# Shaping a minibinder against a Flavobacteriales DUF6922 protein

The target is a DUF6922 domain-containing protein from unclassified Flavobacteriales.

Target sequence, possibly one domain of the protein: MLIENLPKNIFWDIDFSRFDEIKNKRLIIERVFTMGDLADIHKTVQFYGIEIIKKEIVKAGFLDHKTLNWVSKLLSIPKTQFKCFIKIQSNQVHWNF

Starting minibinder sequence: SYNSALELFNAFMSLVEQNPEVAEEFKPGEVSFTAEDYEELQNLYRKMKKVDDDDEEAFDKAMEKFMKKLSKIVKALGGNFDFDFADQ

Predicted complex (target, then binder):
Amino acid sequence: MLIENLPKNIFWDIDFSRFDEIKNKRLIIERVFTMGDLADIHKTVQFYGIEIIKKEIVKAGFLDHKTLNWVSKLLSIPKTQFKCFIKIQSNQVHWNF
Amino acid sequence: SYNSALELFNAFMSLVEQNPEVAEEFKPGEVSFTAEDYEELQNLYRKMKKVDDDDEEAFDKAMEKFMKKLSKIVKALGGNFDFDFADQ
Repeated sequence: MLIENLPKNIFWDIDFSRFDEIKNKRLIIERVFTMGDLADIHKTVQFYGIEIIKKEIVKAGFLDHKTLNWVSKLLSIPKTQFKCFIKIQSNQVHWNF
Repeated sequence: SYNSALELFNAFMSLVEQNPEVAEEFKPGEVSFTAEDYEELQNLYRKMKKVDDDDEEAFDKAMEKFMKKLSKIVKALGGNFDFDFADQ
């Protein structure tokens, strides 16, 4: 399993006995890009493939500002295509009414 | 050509992982990419991730250093994979 080769300390909230890394790929990808090392990113990309990584990371419900910035540059995907960036912008407009 | 820097980074990481001495075979224009370049990239990434959340300026500077090193590696790999320097 991919998760057995990743640092357990970044998945503290996961019950591995019931974990499906195919169904939960978005959570794994978000966690690895937020909290993992380069080797963890490499293993995760090898497991899912680049196209799945790109598809899932733009749908992430939350990426902190620092992670969003460097992932956007790393993947060559504009921040405006990320769900979490679009959500923040929409909330800001709402608040400014 | 490559669609993103991540694709080139992943190819480089796989090559280094499988063949630690292979970096000597990738010497386009007398520039060598080695385990030392990989270690430097890892150190720059770790420095970027260790920056305090409240220090945005330090984070941006560390991220810029990481991205510049990665871009240098990506450009070198792209030249090698174009095979302009296959016999060098």

Every structure and effect on binding described here is computed rather than measured.

## Helix contacts around target L38 and W70

The first mutant makes the substitution R46→K in binder helix 2, where arginine forms a salt bridge with target D37. Carrying it, the binder is predicted to bind like the starting design, which remains the current lead. Lysine keeps the positive charge but finds no stable partner, suggesting that the salt bridge contributes little.

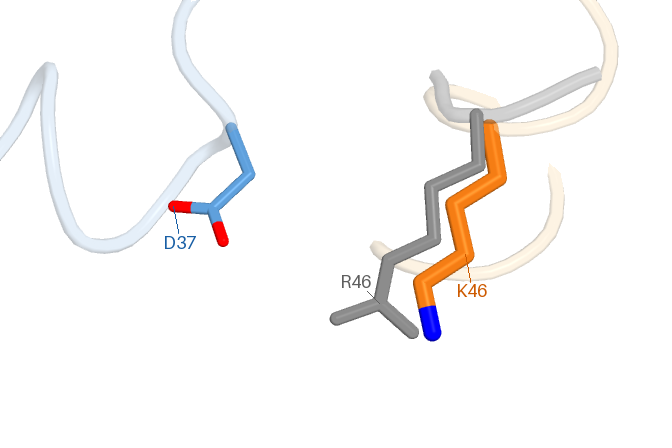
R46→K beside target D37, with the old side chain in gray, the new one in orange and target residues in blue. Here and below, any dashes link polar atoms that lie close in one sampled model; some don't hold up in repeat predictions, and the text doesn't count them.

Next come F9→L and E17→Q in binder helix 1. F9 rests against target L38, while E17 only grazes target H42. Grafting the pair onto the current lead improves its predicted grip, and both are kept. L9 now hardly reaches target L38, whereas Q17 settles against target H42. A neutral amide may suit that histidine better, though the two substitutions' effects cannot be separated.

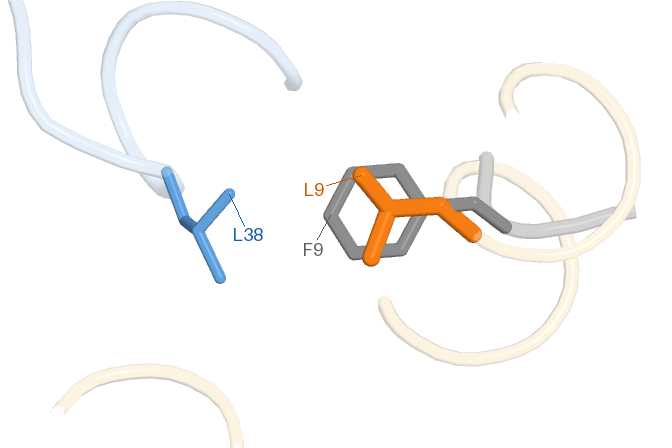
F9→L beside target L38.

M67→F replaces a methionine in binder helix 3 that leans on target K73. My guess, from the prediction, is that it strengthens binding, and it joins the current lead. The phenylalanine reaches target W70 and L74 as well as K73. Its broad, rigid ring probably covers this largely hydrophobic patch better than a flexible methionine does.

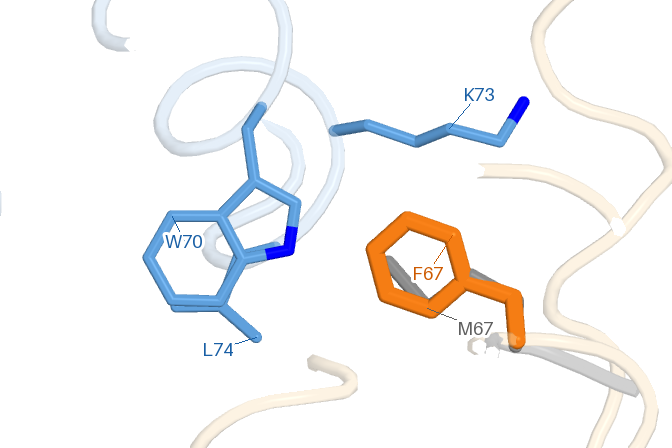
M67→F with target W70, K73 and L74.

Another mutant combines L41→F, Q42→N and E56→M. Binder L41 sits against target L38, Q42 skims the same leucine, and E56 touches target H65. The set is computed to be binding-neutral and is dropped. F41 and N42 behave much like their predecessors, while M56 spreads across target H65, K66 and N69. Other contacts appear too, but binder S14 loses its hydrogen bond to target Q46, so gains and losses may cancel.

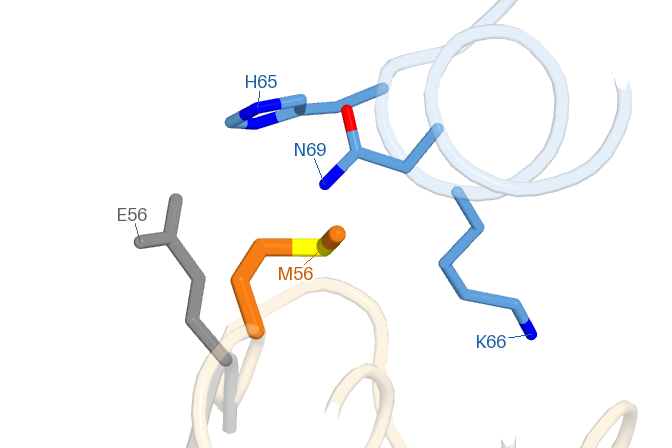
E56→M with target H65, K66 and N69.

N10→M, Y38→N and F59→Y alter each binder helix. N10 touches target V45 and hydrogen-bonds to target Q46, Y38 brushes target A39, and F59 lies against target K66. With these changes, the binder is expected to bind like the current lead, so none is kept. M10 contacts target H42, V45 and Q46, and Y59 adds a hydrogen bond to the backbone of target K66. Possibly offsetting this, binder Q17 leaves target H42, and binder Y45 loses its hydrogen bond to target G36.

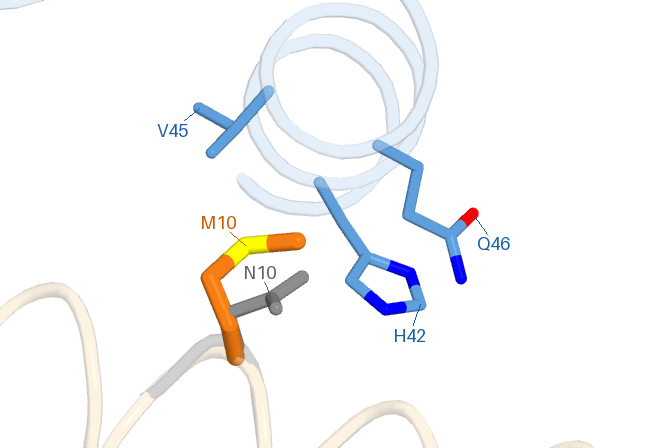
N10→M with target H42, V45 and Q46.

## The loop beside target K66

D53→L changes the loop between binder helices 2 and 3, where aspartate forms a salt bridge with target K66. Grafting it onto the current lead leaves the modelled grip about the same, and the lead stands. Leucine lies along target D64, H65 and K66, and its backbone hydrogen-bonds to that histidine. This looks like an even trade for the charge pair.

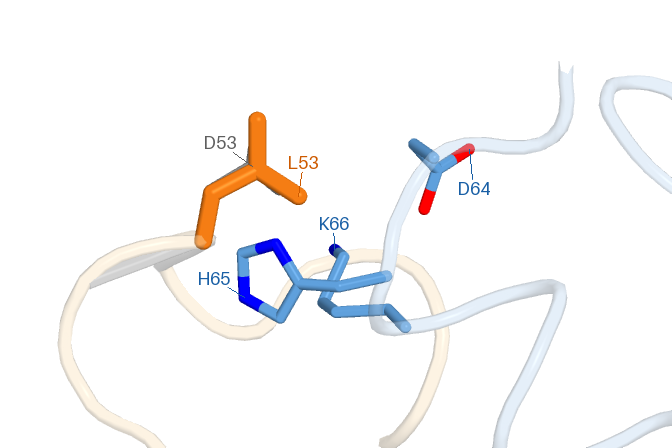
D53→L with target D64, H65 and K66.

D53→L returns alongside S14→D and K27→E. In the current lead, D53 pairs with target K66, S14 hydrogen-bonds to target H42 and Q46, and K27 has no lasting target contact. My reading of the prediction is that the trio strengthens binding, and all three are carried forward. L53 repeats its earlier contacts, D14 keeps the bond to target H42, and binder Q17 takes over the one to target Q46. Since D53→L alone is neutral, the gain seems to need at least one of its companions. Aspartate might be a better partner for the histidine, but that effect is not isolated.

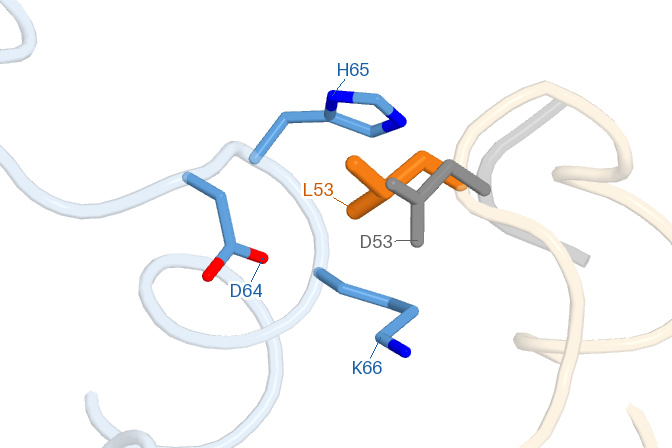
D53→L in the combined mutant, with target D64, H65 and K66.

## The face of binder helix 2

E25→K and Q42→L replace a binder loop residue with no regular target contact and a glutamine that just reaches target L38. The pair is a predicted loss for binding and is discarded. L42 fits against target L38 and K25 still has no partner, so the contacts do not explain the decline.

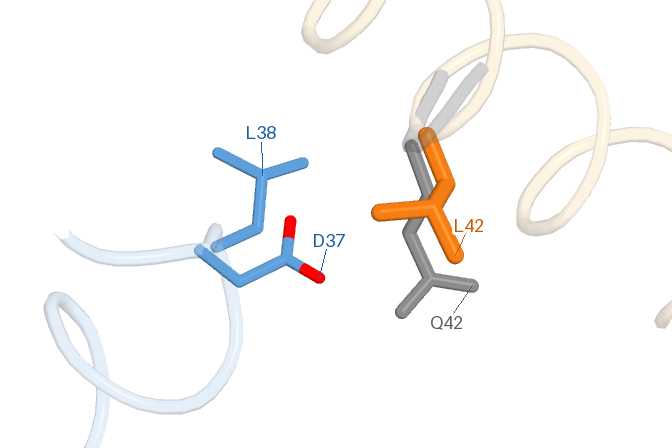
Q42→L with target D37 and L38.

The next mutant carries E7→W, Y45→E and M48→L. Binder E7 touches target I50, near the like-charged target E51. Binder Y45 hydrogen-bonds to the backbone of target G36 and nestles among target D37, L38, I41 and W70, and binder M48 meets the same tryptophan. Carrying these substitutions, the binder is predicted to bind far worse than the current lead, which stays. The mutant cannot be placed reliably on the target, so its contacts are unknown. Swapping a well-packed aromatic ring for a charge next to target D37 is a plausible cause, though the other changes may share the blame.

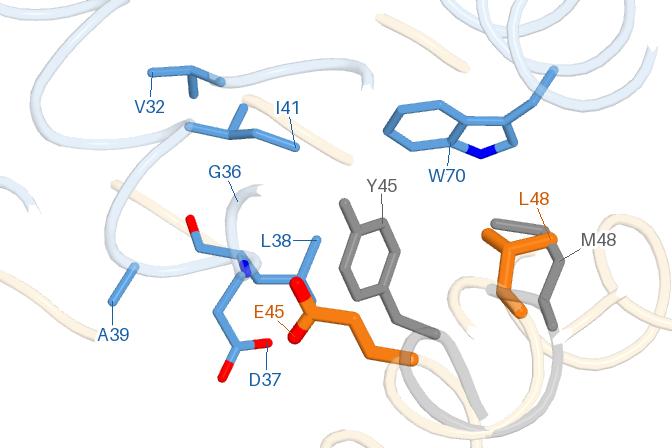
Y45→E and M48→L laid onto the earlier design's pose, with target residues including G36, D37, L38, I41 and W70.

A5→G, K49→M and M63→Q arrive together. Binder A5 touches target L74 and shares a backbone hydrogen bond with it. Binder K49 hydrogen-bonds to the backbone of target F33 and T34, and binder M63 rests on target W70 and K73. Adding the set loosens the predicted grip, so it is left behind. G5 keeps the backbone bond but loses the packing, M49 retains only its backbone bond to target K66, and Q63 keeps methionine's neighbors. Binder F66 also parts from target L38. Thinner hydrophobic packing or the missing hydrogen bonds could be responsible.

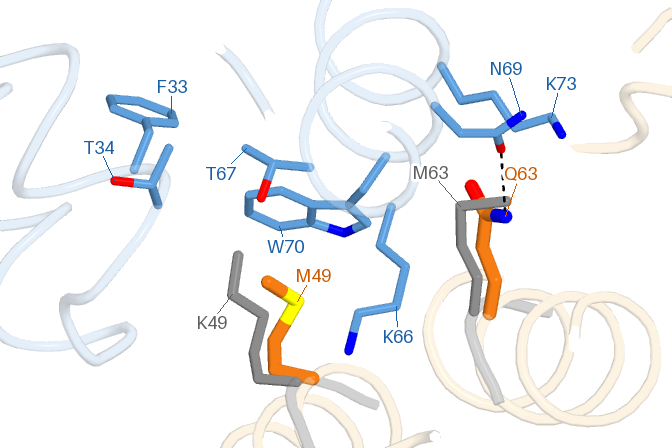
K49→M and M63→Q with target residues including F33, T34, K66, W70 and K73.

K49→M is then tried alone, replacing the lysine that reaches target F33 and T34. Going by the model, my guess is that binding is essentially unchanged, and the lead keeps lysine. Both side-chain hydrogen bonds vanish again, while the backbone bond to target K66 survives. The lysine's bonds thus appear dispensable, which points to A5→G, M63→Q or the combination as the source of the previous loss.

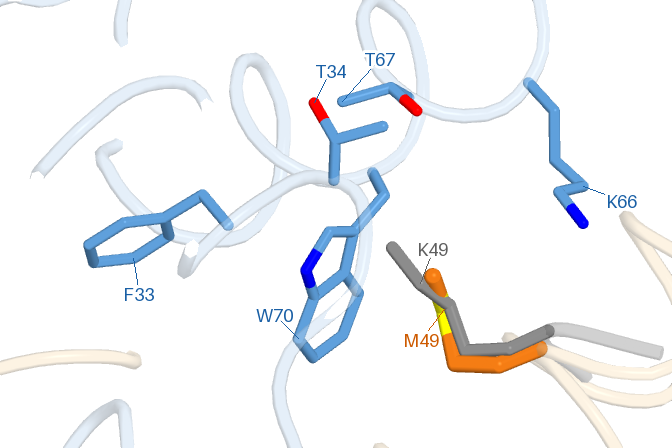
K49→M with target F33, T34, K66, T67 and W70.

## The flanks near target H65 and L74

Y38→I comes paired with L53→R. Binder Y38 lightly brushes target L38 and A39, and binder L53 covers target D64, H65 and K66. The pair is a computed loss for binding and is not kept. I38 has no persistent contact, and R53 holds only the backbone bond to target H65. Lost packing may not be the whole story, since aspartate serves about as well as leucine here. Arginine's positive charge near target K66 could hurt, as could removing the tyrosine.

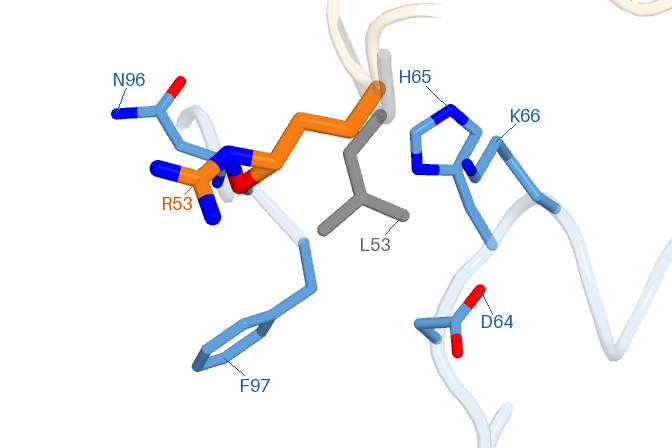
L53→R with target D64, H65, K66, N96 and F97.

L6→E and L53→F replace two binder leucines. L6 sits among target F33, V45, I50, L74 and L75, sharing a backbone hydrogen bond with target L74, while L53 lies along target D64 to K66. Carrying both, the binder is expected to bind worse than the current lead, and neither is adopted. The pose shifts, E6 finds no stable contact, and binder S4, A5 and E7 lose contacts too. F53 touches only target H65. A charge probably fits poorly in the hydrophobic patch that held L6, although the paired change prevents a firm assignment.

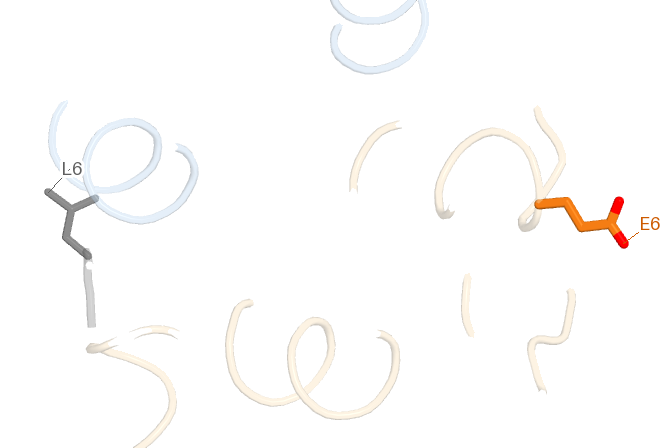
L6→E, with the old binder laid onto the new pose.

S4→T alters a binder residue just before helix 1 that touches target L75. Grafting it onto the current lead leaves the predicted grip unchanged, so serine stays. Threonine makes the same contact, and its extra methyl group apparently adds little.

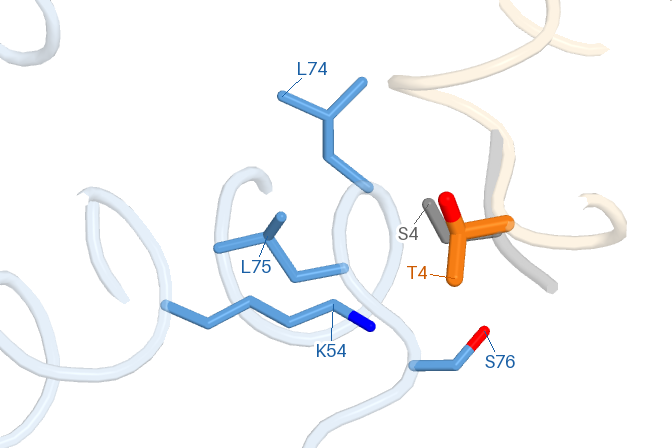
S4→T with target K54, L74, L75 and S76.

L9→I, D52→E and E56→K change binder residues with only glancing contacts: L9 with target L38 and L74, D52 with target K66, and E56 with target H65. My guess, following the prediction, is that they weaken binding, and they are dropped. I9 grazes only target L74, E52 and K56 have no lasting partners, and binder Q17 slips off target H42. Reversing a charge near target H65 and K66 may be unfavorable, or the branched isoleucine may disturb helix 1.

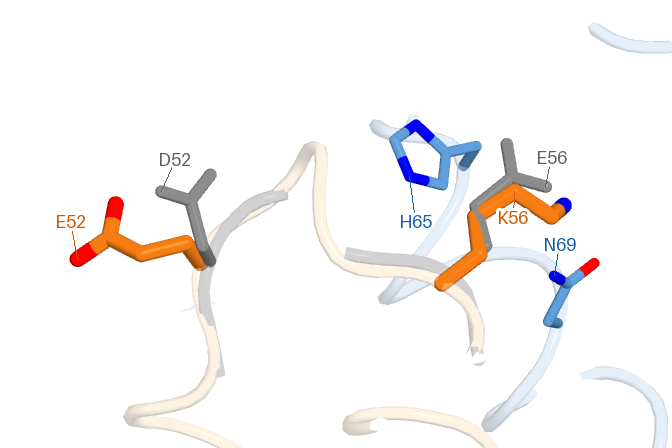
E56→K and D52→E with target H65 and N69.

## Binder helix 1 over target V45

N10→M now appears by itself, replacing an asparagine that rests on target V45. It is predicted to be binding-neutral, and the current lead stands. Methionine again spans target H42, V45 and Q46, so wider coverage here seems to bring no net benefit.

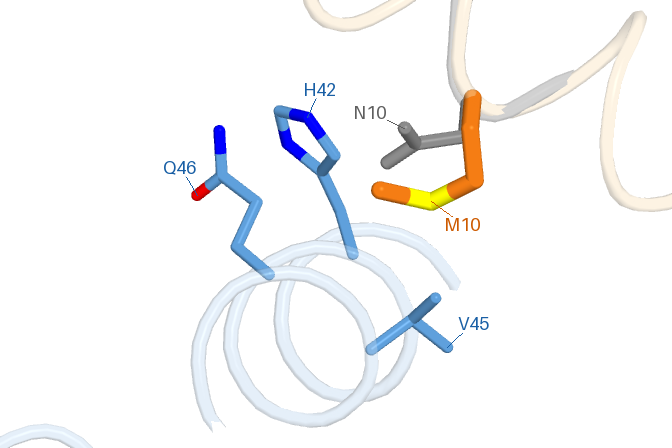
N10→M as a single substitution, with target H42, V45 and Q46.

N10→V replaces the same asparagine beside target V45. With valine, the binder is modelled to bind like the current lead, which keeps N10. Valine simply preserves that contact. The position appears to accept both polar and nonpolar side chains.

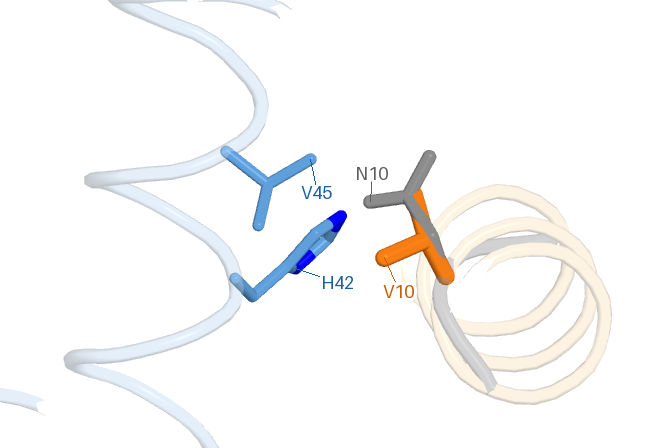
N10→V with target H42 and V45.

## The turn into binder helix 3

E56→D shortens a binder side chain that skims target H65. Grafting it in leaves the computed grip about the same, and it is not retained. Aspartate gains a hydrogen bond to that histidine while binder K49 loses its backbone bond to target K66, perhaps an even exchange.

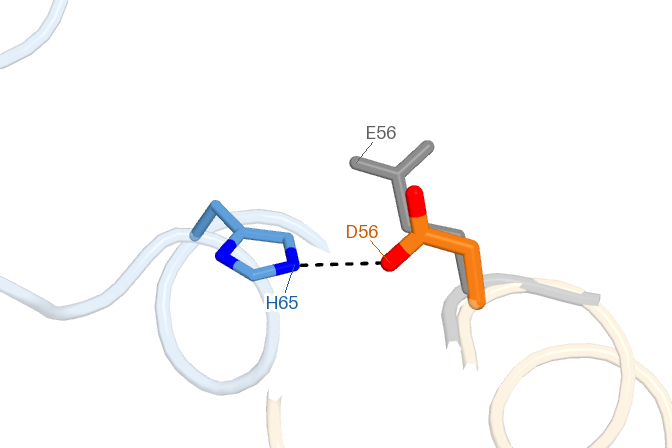
E56→D beside target H65.

V51→W changes a binder loop residue whose backbone hydrogen-bonds to target K66. It is a large predicted loss for binding, and valine stays. Tryptophan loses that bond and scarcely meets the lysine, while binder L53 gives up its packing against target D64 and its backbone bond to target H65. The bulky ring probably distorts the loop, showing how a side chain can matter even when the contact runs through the backbone.

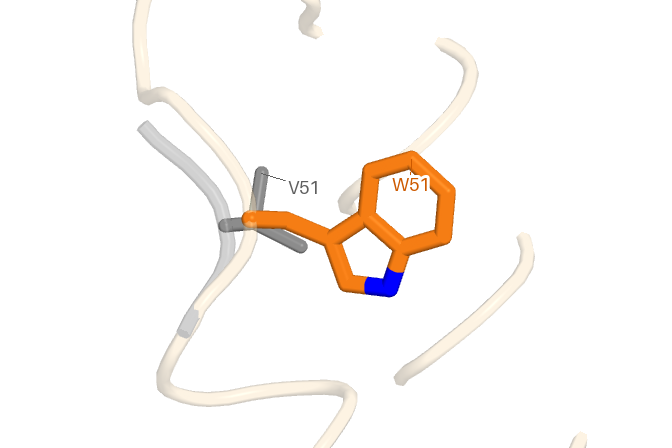
A close-up of V51→W in the binder.

## The whole interface

The best design carries F9→L, S14→D, E17→Q, K27→E, D53→L and M67→F. It is predicted to bind far better than the start, with a confidently modelled interface.

Final sequence: SYNSALELLNAFMDLVQQNPEVAEEFEPGEVSFTAEDYEELQNLYRKMKKVDLDDEEAFDKAMEKFFKKLSKIVKALGGNFDFDFADQ

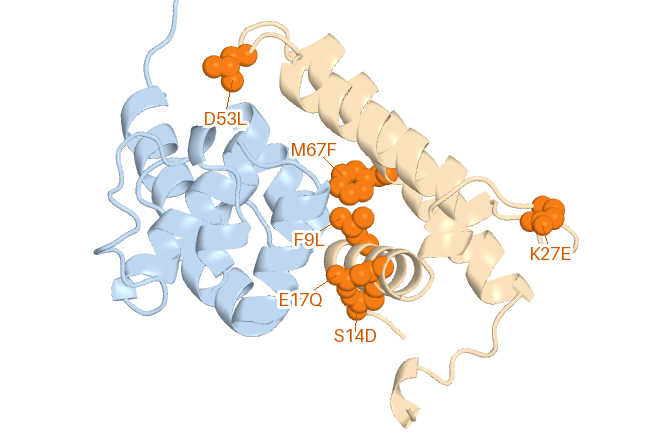
The final complex, with the target in pale blue, the binder in pale orange and side chains that differ from the start as orange spheres.

The predictions favor a binder that covers the target's hydrophobic surface with all three helices. The clearest preference is for phenylalanine over methionine at binder position 67, against target W70, K73 and L74. Binder L6 and Y45 look like anchors, calling for an aliphatic side chain and a hydrogen-bonding aromatic one respectively, though that evidence comes from combined substitutions. Binder M13, L41, M48, M63 and F66 complete the nonpolar cover around target L38 and W70.

At the edges, the favored design offers polar D14 and Q17 to target H42 and Q46, and a loop with compact V51 and L53 to the stretch around target K66. Binder positions 4, 10, 46, 49 and 56 tolerate the single substitutions tried, and extra contacts there bring no predicted gain. The predictions argue against a bulky ring at binder position 51 and, less certainly, against negative charge at 6 or 45 and positive charge at 53 or 56.